The target is a glutaredoxin-like protein from Euteleostomi.

Target sequence: MLQLIFDQKARSSGLLMIKRFFLSQRERPVLTLFTKNPCPLCDEAKKTLAPYMDRFVLEQVDITQPENAAWYDRYKYDIPVFHLNGQFLMMHRVNIKTLEKHLGKLEQQHK

Starting minibinder sequence: QDPIAVYREMARLAKENDFDEVRRVAEEYLRQGGDIDDLLTALELLGNEMPDKEAEFDAVIEALQ

Modelled complex:
Amino acid sequence: MLQLIFDQKARSSGLLMIKRFFLSQRERPVLTLFTKNPCPLCDEAKKTLAPYMDRFVLEQVDITQPENAAWYDRYKYDIPVFHLNGQFLMMHRVNIKTLEKHLGKLEQQHK
Amino acid sequence: QDPIAVYREMARLAKENDFDEVRRVAEEYLRQGGDIDDLLTALELLGNEMPDKEAEFDAVIEALQ
């Protein structure tokens, strides 16, 4: 009885830490890359983003897919386009100065 | 109000060194209901892309705040 209660508490504590780890990763801002295939500028942008990948979740939206026709109409001449948490951030290439500023601002808000 | 469209227009005007018109276009974007944070981000991007004109873009940013 007592040993089983301690085992449940230990398992609950471990599960809580695992849940906090996963929730913490899910709380990172979402950087959305509007892209297509092929897109050499998008490929270069992802190389530039590589050192920062732990600071956001990368979501890729292929604007040529039928469900993304509105994004195609808006962005077809400006790919790659980036949104941060759904808000326009930058286009054509990664601007590291802008990226770091806006990531830093969001990270300060989570203190 | 499209932040990419206003970015392109301000970029064209900045290449002509017409920063009075850059400011007018930025103010019109806001008057039409454009998002101030999108506009400030666009101006910031332009200053980063045209470092020889960064002071002029910063002056526009300051005037909008």

All structures and binding outcomes here are predictions from modeled complexes of target and binder, and none is measured.

The first design changes the binder's Tyr7 to Glu. In the starting design, our initial reference, this helix 1 tyrosine rests against the target's Met91. Predicted affinity falls sharply, and the change is dropped. The variant cannot be placed reliably on the target, so its contacts are unknown, but a charged carboxylate is probably a poor substitute for tyrosine beside a nonpolar methionine.

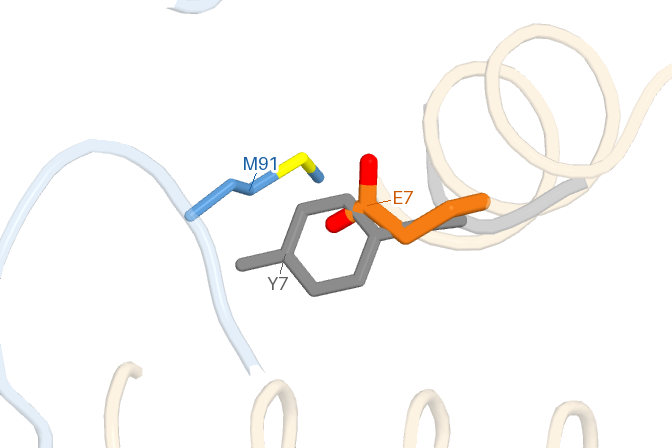
Tyr7 to Glu is overlaid on the reference pose beside Met91, with the old side chain gray, the new one orange and the target's residues blue. Only one of the repeated predictions is pictured each time, with dashes for its possible hydrogen bonds; the text counts only contacts that most of the models share.

Also in helix 1, Pro3 lies against the target's Phe88, and the next design changes Pro3 to Ile. It is predicted to bind better and becomes the reference. Ile3 keeps the contact with Phe88, although the binder's Asp38 loses a hydrogen bond to the target's Gln87. A branched hydrocarbon may cover the aromatic ring better than proline does.

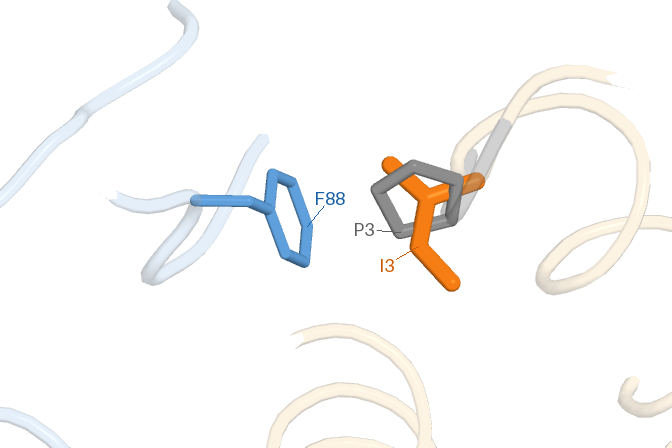
Pro3 to Ile, with the target's Phe88.

Two changes now come together, Ile4 to Glu and Tyr7 to Arg. Ile4 nestles among the target's Tyr75, Asp78, Val81 and Met91, and Tyr7 shares the contact with Met91. The design comes out far behind in the prediction, with no dependable binding geometry. Both changes put charge on a largely nonpolar patch, and Glu4 might also be repelled by Asp78, so either could be responsible.

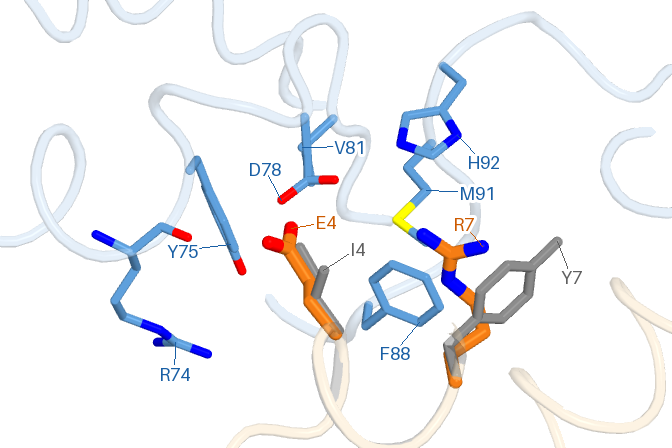
Ile4 to Glu and Tyr7 to Arg on the reference pose, with target residues including Tyr75, Asp78, Val81 and Met91.

In helix 3, a design combines Asp37 to Gln with Asn48 to Leu. Asp37 only grazes the target's Gln87, whereas Asn48 touches the target's Lys97 and hydrogen bonds to its Thr98. The pair is computed to be strongly unfavorable. Gln37 brushes the target's Gln87 and Lys105, and Leu48 still meets Lys97 but cannot bond to Thr98. Elsewhere on the binder, Asp35 gains a hydrogen bond to Gln87, Glu49 loses one to the target's Asn95, and Glu54 loses its salt bridge to Lys97. Disruption of this polar network is a plausible cause.

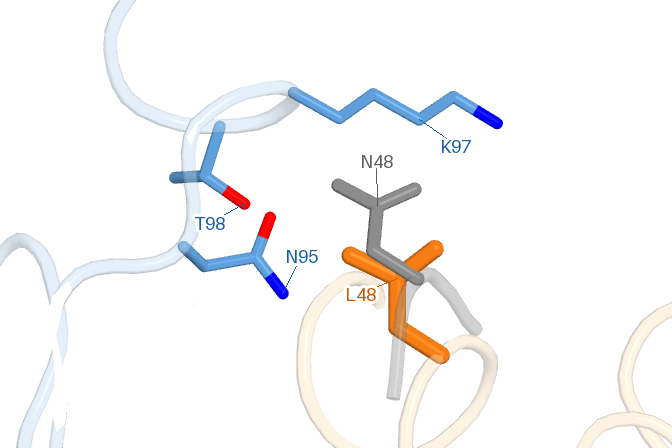
Asn48 to Leu, with the target's Asn95, Lys97 and Thr98.

The next design changes Ile3 to Val and Asn48 to Arg, altering the side chain on the target's Phe88 and the one that meets its Lys97 and Thr98. It is predicted to bind much worse, and its position on the target is uncertain. Arginine would bring positive charge toward the target's Lys97 and Lys101, while valine offers Phe88 less surface, but these possible costs cannot be separated.

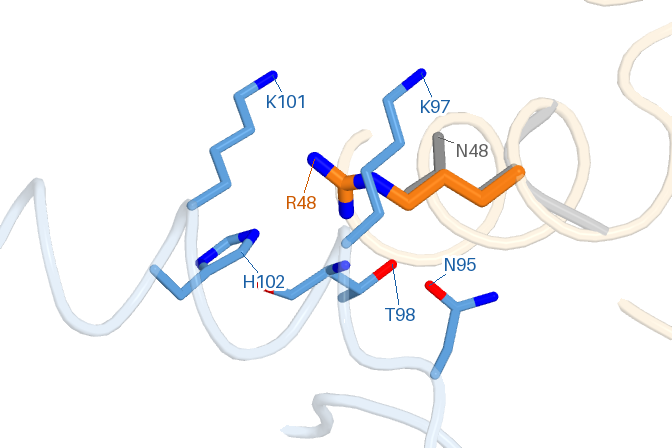
Asn48 to Arg on the reference pose, near the target's Lys97, Thr98 and Lys101.

Tyr7 to Val is paired with Asp35 to Glu. The tyrosine leans on the target's Met91, and Asp35, in a binder loop, makes only glancing contact with the target's Gln87. Predicted affinity drops steeply, and no trustworthy complex emerges. Valine may be too short to stand in for tyrosine, though the milder loop change could contribute too.

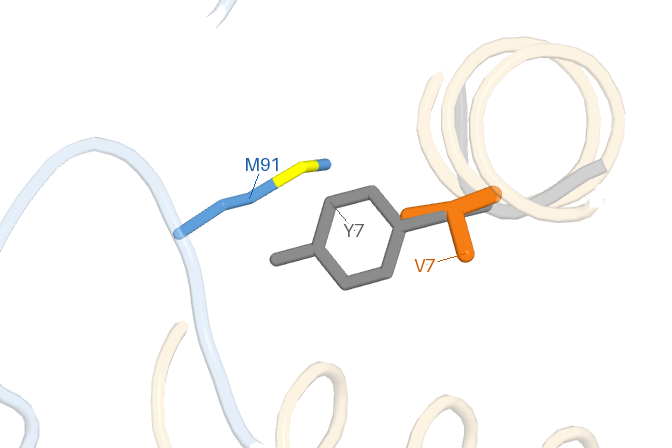
Tyr7 to Val on the reference pose, beside the target's Met91.

In helix 3, Glu49 forms a salt bridge with the target's Arg93 and a hydrogen bond with its Asn95. Changing Glu49 to Gly puts the design far behind the reference in the prediction. Glycine makes no lasting target contact, and although the binder's Asn48 now touches and hydrogen bonds to Asn95, that does not compensate. The lost charge pair probably matters, and glycine may also loosen the helix.

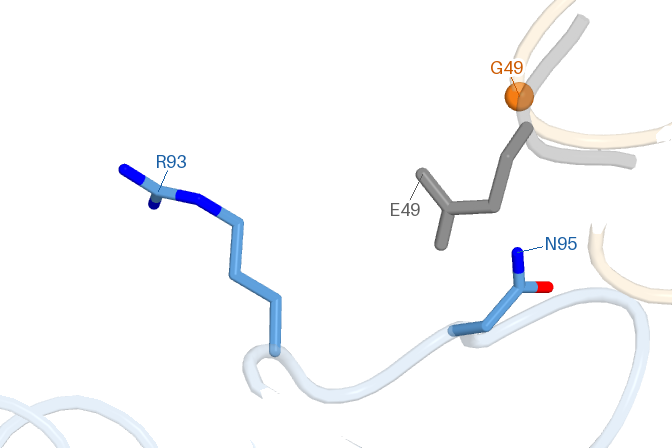
Glu49 to Gly, with the target's Arg93 and Asn95.

Another design changes Glu44 to Leu and Glu49 to Phe. Glu44, in helix 3, lies along the target's Lys101, forms a salt bridge with it and hydrogen bonds to the neighboring His102, while Glu49 engages the target's Arg93 and Asn95. The result is computed to be highly unfavorable, with no reliable placement of the binder. Nonpolar side chains cannot supply these interactions, which suggests that this basic stretch of the target needs polar partners.

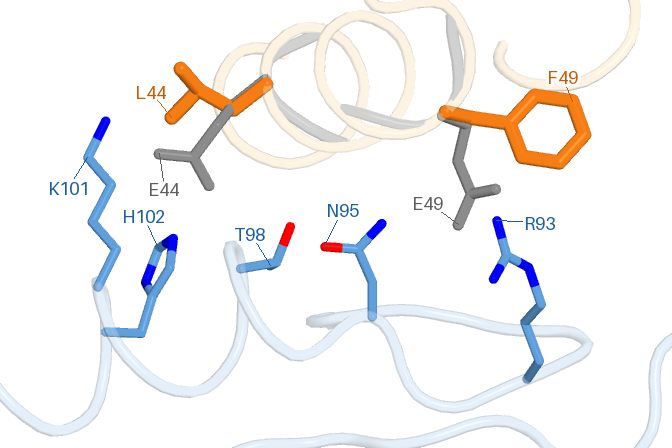
Glu44 to Leu and Glu49 to Phe on the reference pose, with the target's Arg93, Asn95, Lys101 and His102.

Back in helix 1, Ile3 to Leu comes with Arg8 to Asp. Ile3 touches the target's Phe88, and Arg8 has a salt bridge to the target's Asp78 and a hydrogen bond to the backbone of its Tyr77. Predicted affinity rises, and both changes enter the reference. Leu3 stays on Phe88, while Asp8 sits near the like charge of Asp78. The binder's Thr41 gains a hydrogen bond to the target's Gln87, and its Ile4 loses contact with Asp78. These contacts do not readily explain the gain, since trading a salt bridge for repulsion would normally carry a cost.

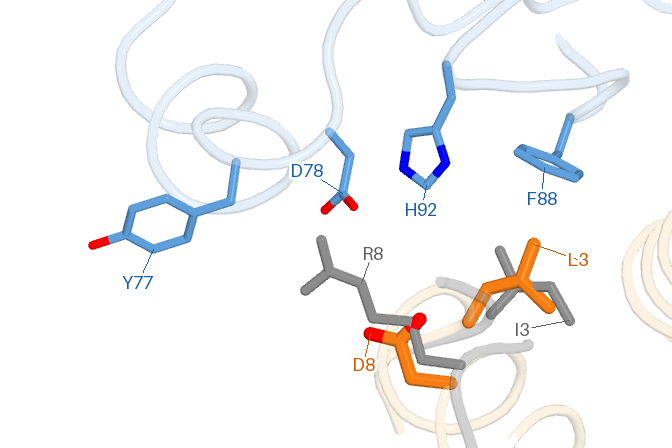
Arg8 to Asp and Ile3 to Leu, with the target's Tyr77, Asp78, Phe88 and His92.

Changing Tyr7 to Phe removes just the hydroxyl from the ring that rests on the target's Met91. This design is predicted to bind far worse, and its complex cannot be modeled with confidence. An aromatic ring alone is apparently insufficient. The hydroxyl seems to matter, although the contact with Met91 does not reveal why.

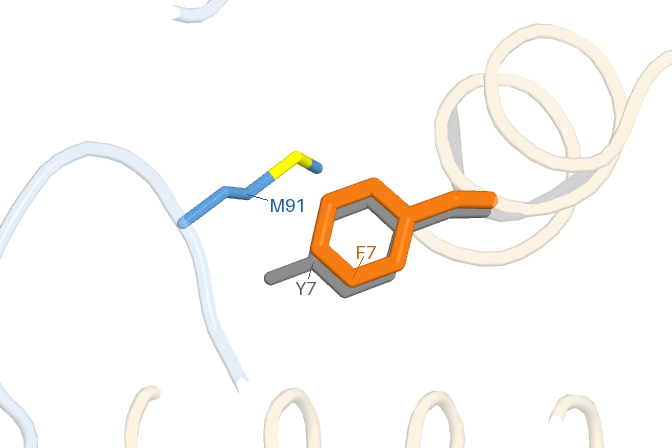
Tyr7 to Phe on the reference pose, next to the target's Met91.

The following design changes Ile4 to Ala, at a position that currently touches the target's Tyr75 and Met91. It comes out ahead in the prediction and takes over as the reference. Ala4 keeps both contacts and adds the target's Asp78. The binder's Tyr7 now also reaches the target's His92, and its Leu45 reaches the target's Thr98. A smaller side chain may let the helices settle more closely against the surface.

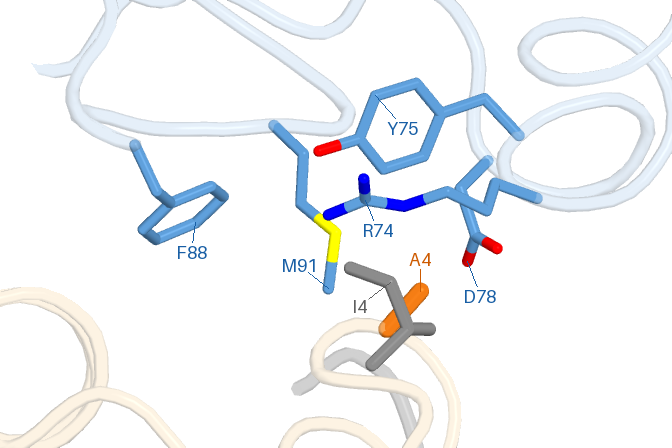
Ile4 to Ala, among the target's Arg74, Tyr75, Asp78, Phe88 and Met91.

In helix 3, Thr41 to Asn is combined with Asn48 to Asp. Thr41 sits against the target's Phe88 and Leu89, and Asn48 touches the target's Lys97 and bonds to its Thr98. The pair is computed to be favorable, and both are carried forward. Asn41 touches Phe88 and hydrogen bonds to its backbone. Asp48 retains the asparagine's contacts and adds salt bridges to the target's Lys97 and Lys101. In helix 1, Ala4 loses the target's Tyr75, and Tyr7 loses its His92. An acid suiting the two lysines would fit the poor results with Leu48 and Arg48, but no design changes this position alone.

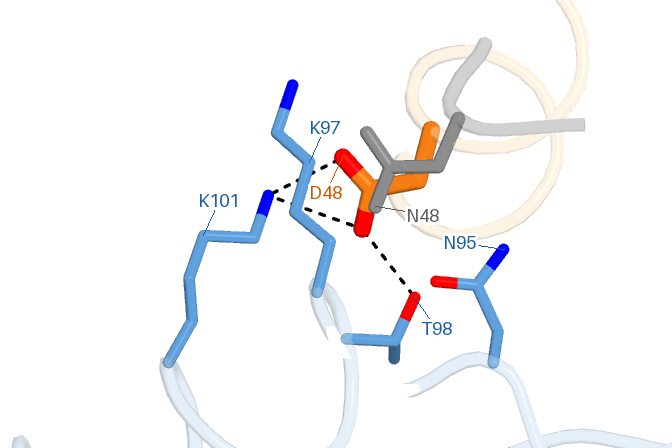
Asn48 to Asp, with the target's Asn95, Lys97, Thr98 and Lys101.

Next come Leu45 to Asn and Glu49 to Tyr. Leu45 reaches from helix 3 into a site lined by the target's Phe88, Met90, Asn95 and Thr98, and Glu49 bonds to the target's Arg93 and Asn95. Predicted affinity falls a long way, and the binding geometry becomes uncertain. The design gives up both a central hydrophobic side chain and the acid that pairs with Arg93, and either loss might be enough.

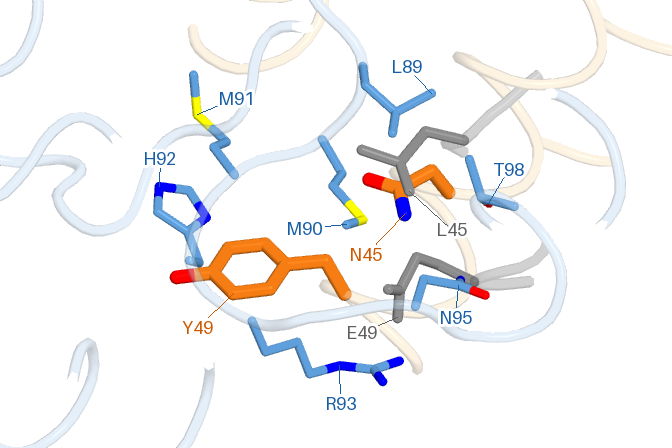
Leu45 to Asn and Glu49 to Tyr, with target residues including Met90, Arg93, Asn95 and Thr98.

A design then changes Asp37 to Phe and Asn41 to Tyr. Asp37 skims the target's Gln87, while Asn41 contacts the target's Phe88 and bonds to its backbone. The prediction puts this design far behind, without a credible arrangement of the two proteins. The large rings may crowd the interface, and tyrosine is unlikely to reproduce the short reach of asparagine to the backbone.

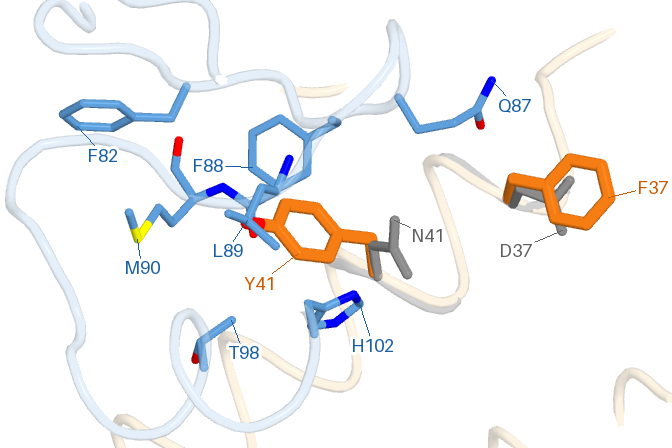
Asn41 to Tyr and Asp37 to Phe on the reference pose, with target residues including Gln87, Phe88 and Leu89.

In helix 1, Leu3 to Ile is joined by Ala11 to Tyr. Leu3 rests on the target's Phe88, and Ala11 has no persistent target contact. The design is predicted to bind better and becomes the reference. Ile3 remains on Phe88, and Tyr11 likewise finds no lasting partner. However, the binder's Asp2 now touches the target's Arg74, and its Ala4 regains the target's Tyr75. A small shift of helix 1 could explain the gain, though neither change can be credited alone.

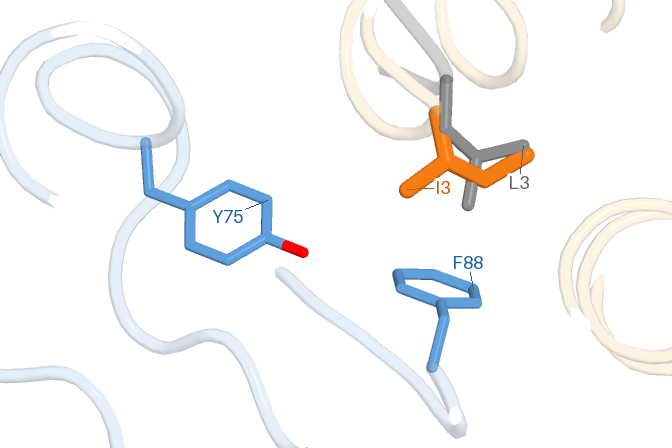
Leu3 to Ile, with the target's Tyr75 and Phe88.

Glu54 to Asp shortens a helix 4 side chain that forms a salt bridge with the target's Lys97. Predicted affinity is essentially unchanged, and the reference keeps Glu54. Asp54 makes no consistent contact with the target, so the bridge appears dispensable, perhaps because the binder's Asp48 already pairs with the same lysine.

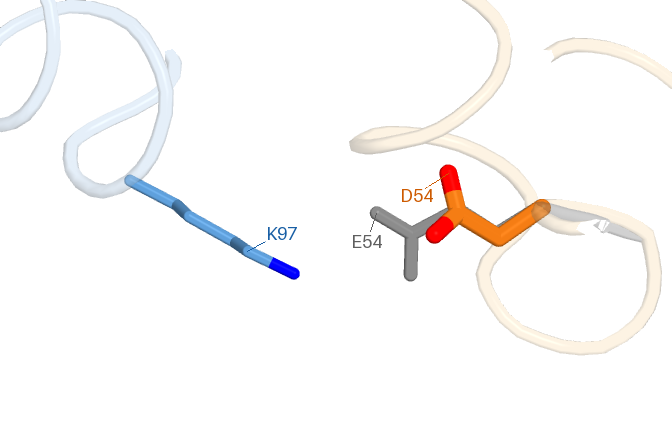
Glu54 to Asp, with the target's Lys97.

Returning to helix 3, a design changes Asp38 to Thr and Leu45 to Gln. Asp38 touches the target's Phe88 and hydrogen bonds to its backbone, and Leu45 contacts the target's Phe88, Met90, Asn95 and Thr98. The combination is computed to be very unfavorable. Thr38 stays against Phe88 but bonds to the target's Gln87 instead. Gln45 keeps only Met90 of the leucine's partners and bonds to the backbone of the target's Met91. The binder's Asn41 and Ala42 lose Phe88, and its Asp2 loses the target's Arg74. Its Asn41 and Asp48 gain hydrogen bonds to the target's His102 and Asn95, respectively, but the added polar contacts seem unable to make up for the lost packing.

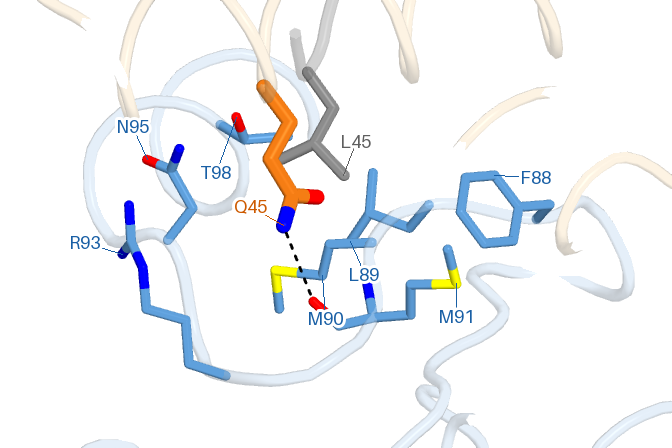
Leu45 to Gln, with target residues including Phe88, Met90, Met91, Asn95 and Thr98.

Glu44 to Lys is tried with Glu54 to Tyr. Glu44 pairs with the target's Lys101 and bonds to its His102, while Glu54 pairs with the target's Lys97. This design is predicted to bind much worse, and its contacts cannot be read reliably. Since the Glu54 bridge was lost earlier without apparent cost, a positive charge facing Lys101 is the likelier cause, although Tyr54 may play a part.

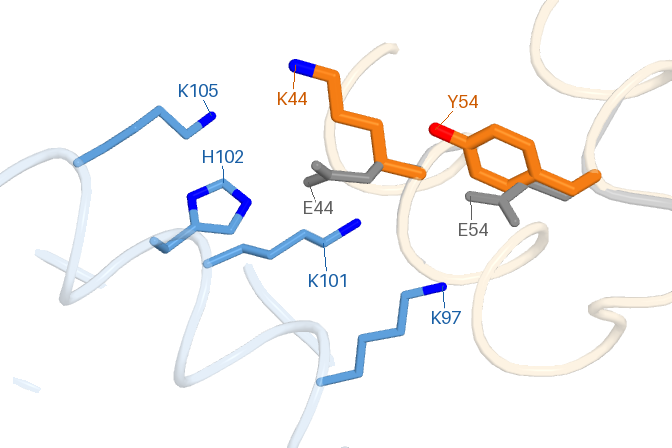
Glu44 to Lys and Glu54 to Tyr on the reference pose, with the target's Lys97, Lys101, His102 and Lys105.

The best design overall carries Pro3 to Ile, Ile4 to Ala, Arg8 to Asp, Ala11 to Tyr, Thr41 to Asn and Asn48 to Asp. It is predicted to bind far better than the starting design, and its interface is modeled with confidence.

Final sequence: QDIAAVYDEMYRLAKENDFDEVRRVAEEYLRQGGDIDDLLNALELLGDEMPDKEAEFDAVIEALQ

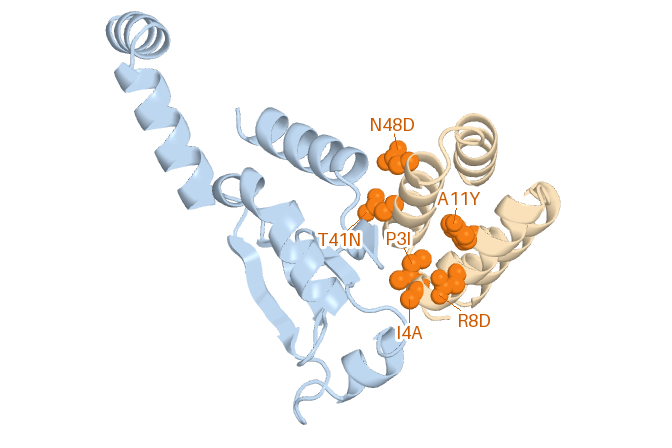
The whole final complex, with the target pale blue, the binder pale orange and the side chains that differ from the start as orange spheres.

Against this target, the predictions favor a binder that covers the nonpolar strand residues Phe88, Met90 and Met91. On the binder, that means Ile or Leu at position 3, a small Ala at 4, Tyr specifically at 7 and Leu at 45. Short polar side chains at binder positions 38 and 41, here Asp and Asn, add hydrogen bonds to the backbone of Phe88.

Beside this patch, the predictions favor acids facing the target's basic residues: the binder's Glu44 toward Lys101 and His102, Asp48 toward Lys97 and Lys101, and Glu49 toward Arg93. The salt bridges from binder positions 8 and 54 appear optional. The predictions argue against replacing Tyr7, even with Phe, and against removing the acid at 49. On the less direct evidence of paired changes, they also disfavor an acid at 4, a bulky ring at 41, a polar residue at 45, and positive or nonpolar side chains at 44 and 48.